Mutations at the interface of a nanobody and a bacterial nuclear transport factor 2 family protein

A histidine, set on a helix among aromatic and acidic neighbours, is the landmark of the site considered here on a bacterial protein of the nuclear transport factor 2 family. The binder is a nanobody (VHH). All structures and binding changes described below come from a computer model that assesses predicted interfaces, and none has been measured.

Target sequence, possibly one domain of the full protein: MTQAEGTQPLDELIEAVHWYFDALYEGDAELFAKVMHPRVRLFSATDEPMVELDLPTYMDIVRNRPSPASRNDPRHDRVLSIEVATPTTAHVRVQDAVLPKMFTDDLTFLRVDGQWKIVSKVWHYVLAEPGAPKV

Starting nanobody sequence: EVQLQASGGGLVQAGGSLRLSCAASRSILDFFSVGWYRQAPGKQRELVASIINEEFQIYPDSVKGRFAISRDNAENTVYLQMNSLKPEDTAVYYCNTITRKRERFWGQGTQVTVSS

Residues are numbered sequentially along each chain, with no antibody numbering scheme. The target's helical surface includes that histidine, His18, along with nonpolar Leu10, Ile14 and Phe21 and acidic Asp11, Glu15 and Asp22. Nearby, Asp77 leads into a strand running from Arg78 to Ile82. Each mutant carries one nanobody mutation and is compared with the reference, the best design up to that point, which is initially the starting sequence.

F56I changes a CDR2 phenylalanine that lies along the target's strand, against Val79, Leu80, Ser81 and Ile82. The mutant is predicted to bind far worse and is set aside. The model cannot place it with confidence, so no contacts can be assigned to Ile56. Isoleucine is also hydrophobic, which suggests that this position depends on the breadth and flatness of the ring as well as on nonpolar character.

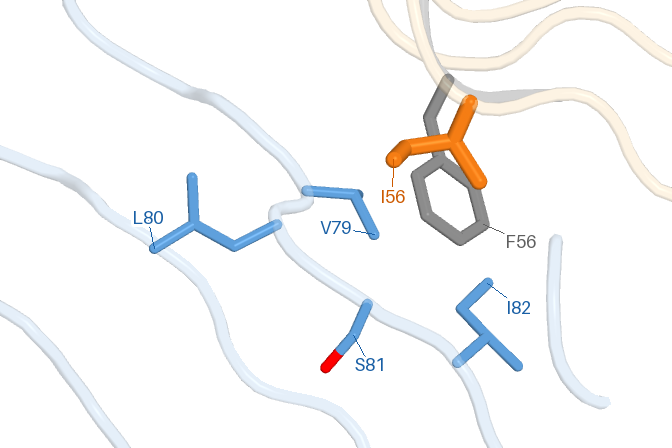
Close-up of F56I with target Val79, Leu80, Ser81 and Ile82, showing the old side chain in gray, the new one in orange and the target's residues in blue. Throughout, dashed lines are the polar contacts of just the one model drawn; the text counts only contacts that most of the models share.

S50L enlarges a CDR2 serine that only grazes target Ile14. This mutant underperforms in silico, and the serine stays. Leu50 makes no more than the same marginal contact, so the added bulk brings no useful packing. The contacts do not explain the loss, though leucine may crowd neighbouring nanobody side chains.

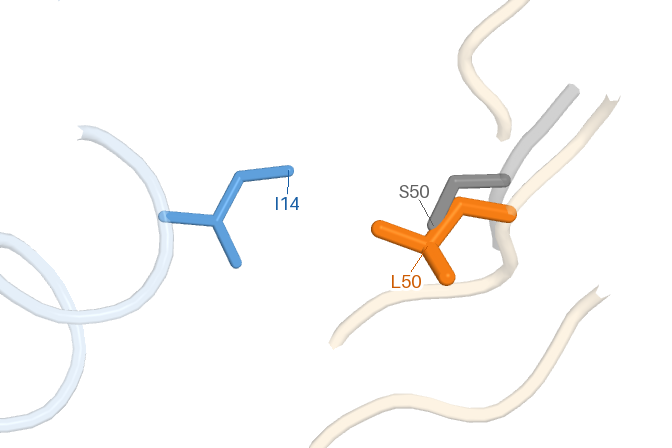
Close-up of S50L with target Ile14.

F56T puts a small polar residue in place of the ring that covers the target's strand from Val79 to Ile82. The result is expected to be a weaker binder, and Phe56 is kept. Thr56 touches Val79 and forms a hydrogen bond to its backbone, but leaves the rest of the stretch uncovered. That bond may be why threonine fares less badly than isoleucine, yet neither short, branched side chain appears able to replace the aromatic surface.

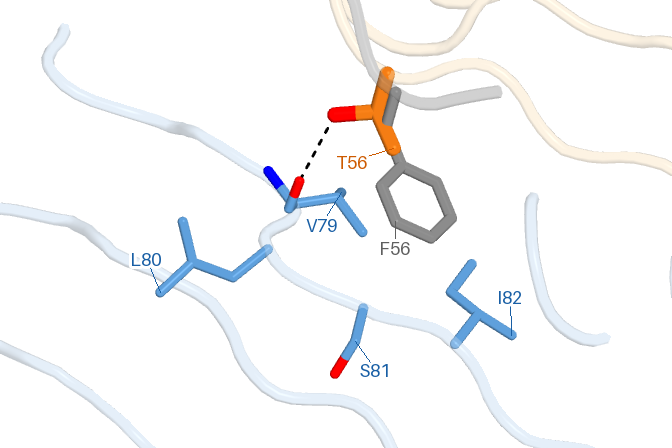
Close-up of F56T with target Val79, Leu80, Ser81 and Ile82.

In CDR3, R104T replaces an arginine that forms a salt bridge with target Glu15. Predicted binding is worse, and the reference is unchanged. Thr104 has no lasting contact with the target. It probably lacks both the length to reach the helix and the positive charge that complements the acidic residues there.

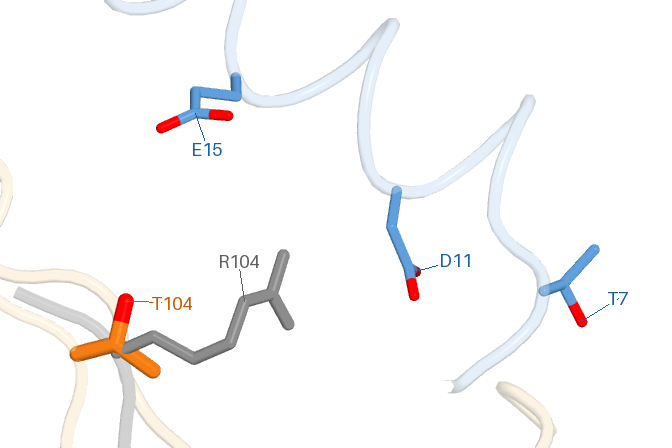
Close-up of R104T with target Thr7, Asp11 and Glu15.

I58L exchanges one isomer for another in CDR2, where isoleucine rests against target Leu10 and Ile82. The mutant outperforms the starting design in silico and becomes the reference. Leu58 keeps those partners and also reaches Ile14. Leucine branches one carbon farther from the backbone, which plausibly lets it fit more fully into the nonpolar patch where the target's helix meets its strand.

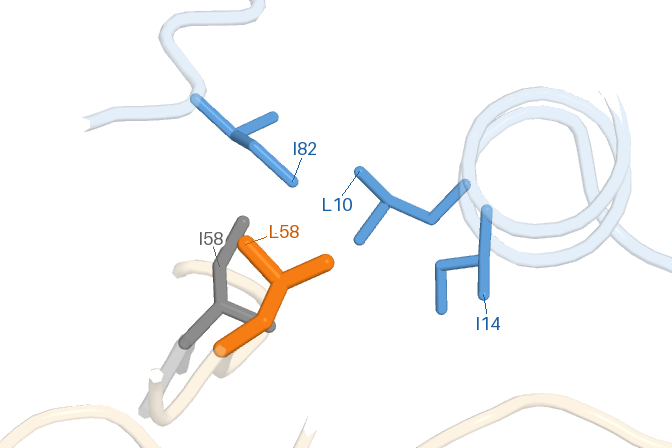
Close-up of I58L with target Leu10, Ile14 and Ile82.

T99N alters a CDR3 threonine that has only a glancing contact with target His18. This mutant is predicted to bind worse and is not carried forward. Asn99 remains just as peripheral, while nanobody Asn53 picks up contact with target Asp77. Neither observation accounts for the decline. One possibility is that the branched threonine helps hold the shape of CDR3.

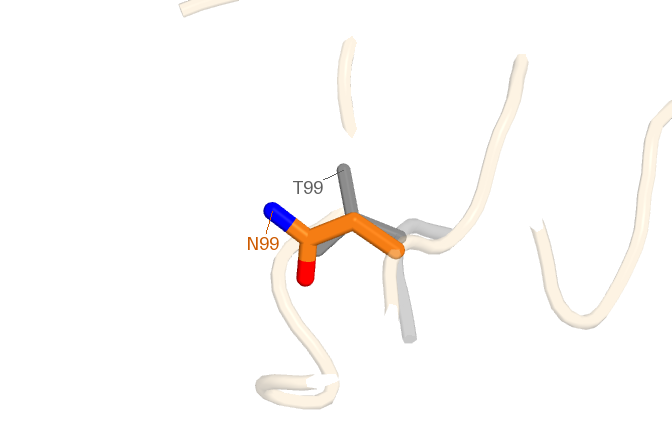
Close-up of T99N, with no target residue near enough to be drawn.

N53L removes a CDR2 amide that forms a hydrogen bond to the backbone of target Asp77. The mutant is expected to be a stronger binder, and it takes over as the reference, with Leu58 retained. Leu53 gives up the hydrogen bond and instead nestles against target Phe21 and Asp77. Elsewhere, the salt bridge between nanobody Arg104 and target Glu15 disappears. Covering the aromatic ring with a nonpolar side chain seems to outweigh these losses, perhaps because a hydrogen bond near solvent gains little over one made with water.

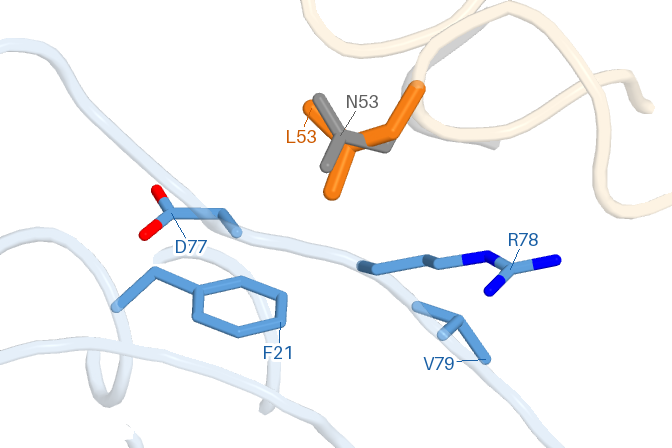
Close-up of N53L with target Phe21, Asp77, Arg78 and Val79.

R102S shortens a CDR3 arginine that, in the current reference, leans on target His18 and forms a salt bridge with Asp22. The model predicts worse binding, so the arginine remains. Ser102 makes hydrogen bonds to both His18 and Asp22, and nanobody Phe32 gains contact with target Val17. Keeping the same partners is apparently not enough, as a small neutral hydroxyl offers neither the charge nor the broad surface of a guanidinium group.

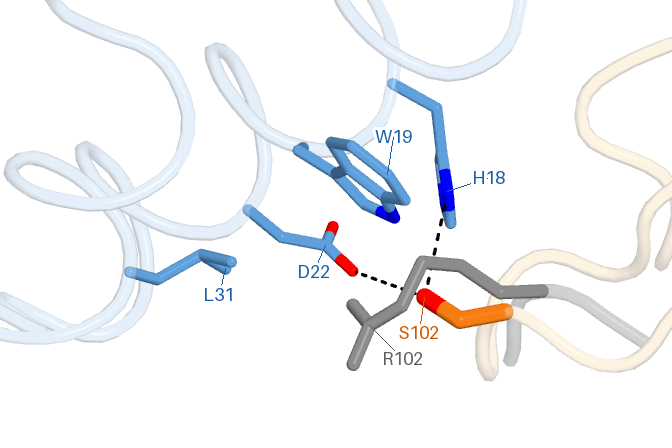
Close-up of R102S with target His18, Trp19, Asp22 and Leu31.

R102K substitutes the other strongly basic residue for the same arginine, the partner of target His18 and Asp22. The lysine mutant underperforms in silico, leaving Arg102 in place. Lys102 preserves the salt bridge to Asp22 and lies against His18, Trp19 and Asp22, and nanobody Arg104 recovers its salt bridge with target Glu15. These contacts give no clear reason for the loss. Taken with the serine result, it suggests a preference for arginine itself, whose flat end can stack on a ring and donate hydrogen bonds in several directions.

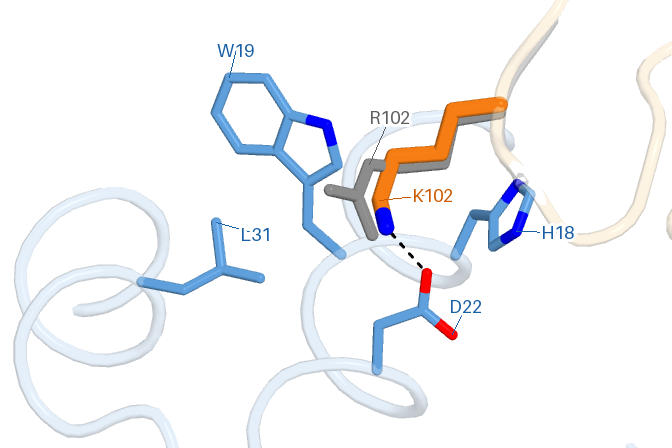
Close-up of R102K with target His18, Trp19, Asp22 and Leu31.

I98R introduces a charge at a CDR3 isoleucine that touches target Glu15 in the starting design but only skims His18 in the current reference. This mutant is predicted to bind better and is adopted as the reference, joining Arg98 to Leu53 and Leu58. Arg98 extends along target Ile14 and Glu15 to Asp11, where it forms a salt bridge and a hydrogen bond to the backbone. Nanobody Phe32, Leu53 and Arg102 also gain packing with target Val17, Arg78 and Asp22, respectively. Arginine likely suits this stretch because its aliphatic stem can lie on the helix while its charged tip meets a carboxylate.

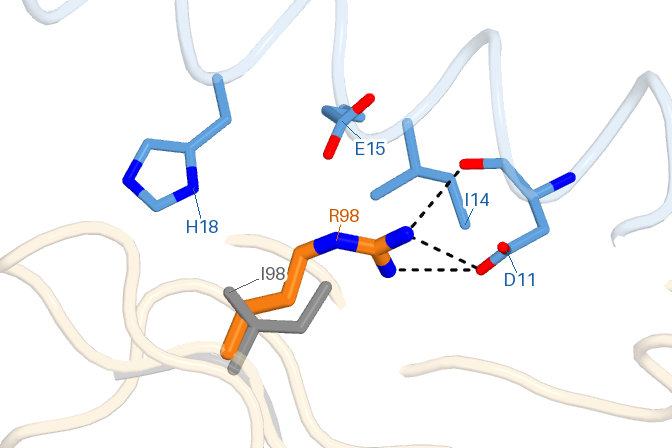
Close-up of I98R with target Asp11, Ile14, Glu15 and His18.

R98L places a leucine where the arginine now spans target Asp11, Ile14 and Glu15. The mutant is expected to be a much weaker binder and is dropped. Leu98 touches Glu15 and His18 but has no link to Asp11. Nanobody Pro60 loses contact with target Leu10, and Arg102 loses a salt bridge it has in the reference with target Glu26. In exchange, nanobody Phe32 meets target Ile14, Arg100 makes a backbone hydrogen bond with His18, and Arg104 pairs with Glu15. These gains apparently cannot offset the loss of the charged anchor at Asp11.

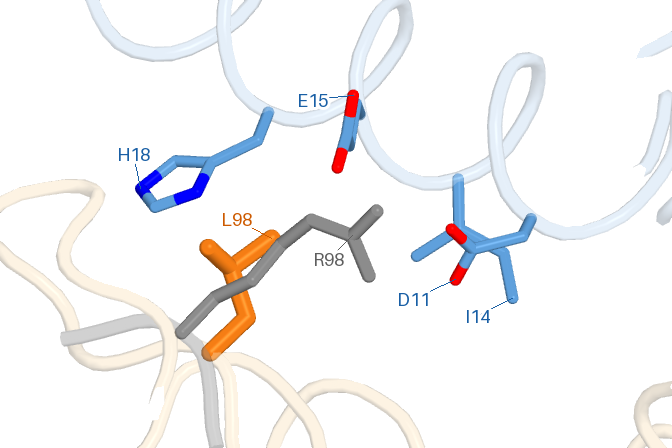
Close-up of R98L with target Asp11, Ile14, Glu15 and His18.

F32Y adds a hydroxyl to the CDR1 ring that sits against target Val17, His18 and Phe21. Predicted binding is about the same, and the reference keeps phenylalanine. Tyr32 stays against His18 and Phe21, trades Val17 for Ile14, and forms hydrogen bonds to the backbone of Ile14 and His18. The salt bridge from nanobody Arg102 to target Glu26 is lost. The new bonds may merely balance that loss and the cost of taking a hydroxyl out of water.

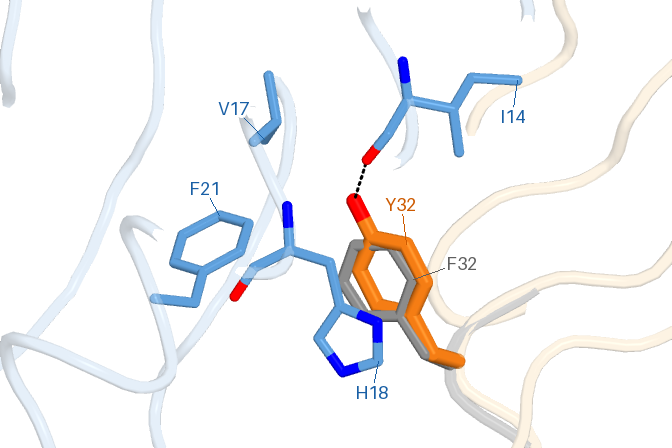
Close-up of F32Y with target Ile14, Val17, His18 and Phe21.

L53I moves the branch point of the CDR2 leucine that contacts target Phe21, Asp77 and Arg78. The mutant performs on a par with the reference in silico, and Leu53 is retained. Ile53 meets the same target residues. This position seems to call for a nonpolar side chain of about this size while being less particular about branching than position 58.

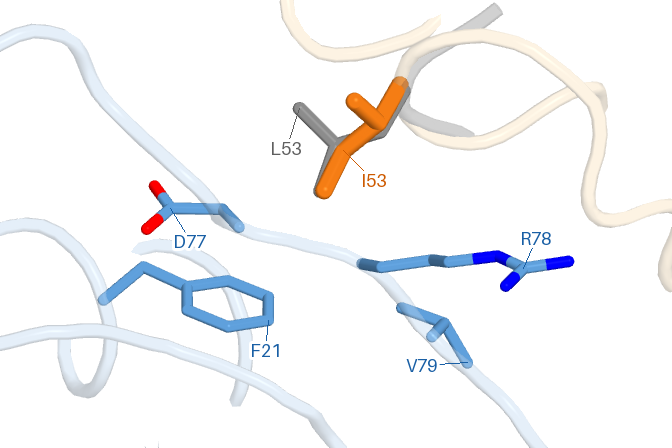
Close-up of L53I with target Phe21, Asp77, Arg78 and Val79.

Y59V trims a CDR2 tyrosine that only brushes target Leu10. The model predicts little change in binding, so the reference stands. Val59 makes no persistent contact with the target. Nanobody Leu58 slips away from target Leu10, while Phe32 gains contact with target Ile14. The tyrosine ring probably contributes little directly, and the small shifts elsewhere may cancel.

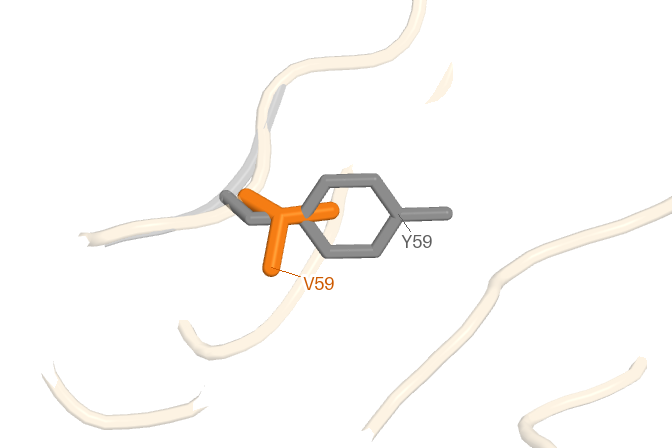
Close-up of Y59V, with no target residue near enough to be drawn.

R98M puts a long, flexible, uncharged side chain in place of the arginine that bonds to target Asp11 and lies along Ile14 and Glu15. This mutant is expected to be a weaker binder, and Arg98 stays. Like leucine, Met98 contacts Glu15 and His18 without engaging Asp11. Nanobody Phe32 again meets target Ile14, and Arg100 again makes a backbone hydrogen bond with His18. Nanobody Arg102 gains contact with target Trp19 but loses its packing against Asp22 and its salt bridge with Glu26. Methionine's flexibility may explain why it costs less than leucine, but all the nonpolar residues tried here fall short of arginine, pointing to the polar bonds with Asp11 as the likely difference.

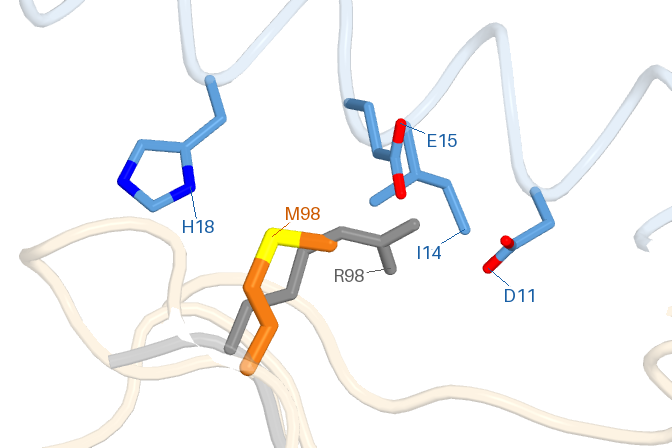
Close-up of R98M with target Asp11, Ile14, Glu15 and His18.

The best design overall combines N53L, I58L and I98R. It is predicted to bind far better than the starting nanobody, and its interface is modelled with confidence.

Final nanobody sequence: EVQLQASGGGLVQAGGSLRLSCAASRSILDFFSVGWYRQAPGKQRELVASIILEEFQLYPDSVKGRFAISRDNAENTVYLQMNSLKPEDTAVYYCNTRTRKRERFWGQGTQVTVSS

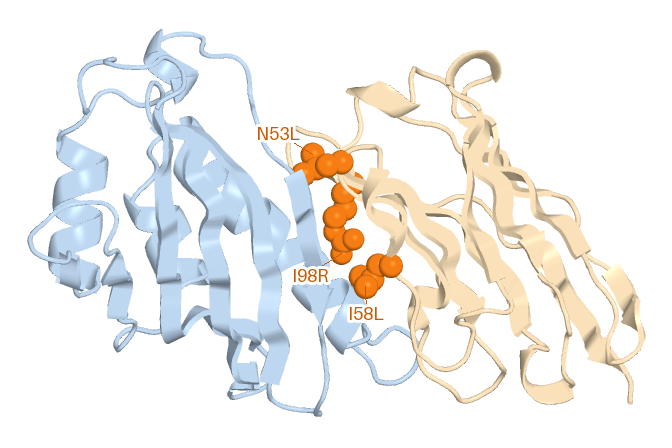
The whole final complex, with the target in pale blue, the nanobody in pale orange and the side chains that differ from the start as orange spheres.

The predictions favor a binder that covers the target's nonpolar surface and meets its acidic residues with arginines. On the nonpolar side, they favor phenylalanine at nanobody position 56 along the target's strand, leucine at 58 against Leu10, Ile14 and Ile82, leucine or isoleucine at 53 beside Phe21, and phenylalanine or tyrosine at 32 against His18 and Phe21. On the acidic side, the final model pairs nanobody Arg98 and Arg104 with target Asp11, and Arg102 with Asp22 and Glu26. Nanobody Tyr37 also bonds to Asp11, Glu55 pairs with target Arg78, and Glu46, Leu47, Ile52 and Pro60 add packing, although these positions are untested.

The changes to avoid, according to the predictions, are short branched residues at 56, nonpolar residues at 98, serine or even lysine at 102, and threonine at 104. At the margins, position 59 tolerates valine, but leucine at 50 and asparagine at 99 are disfavored, so a residue with little target contact is not necessarily free to change.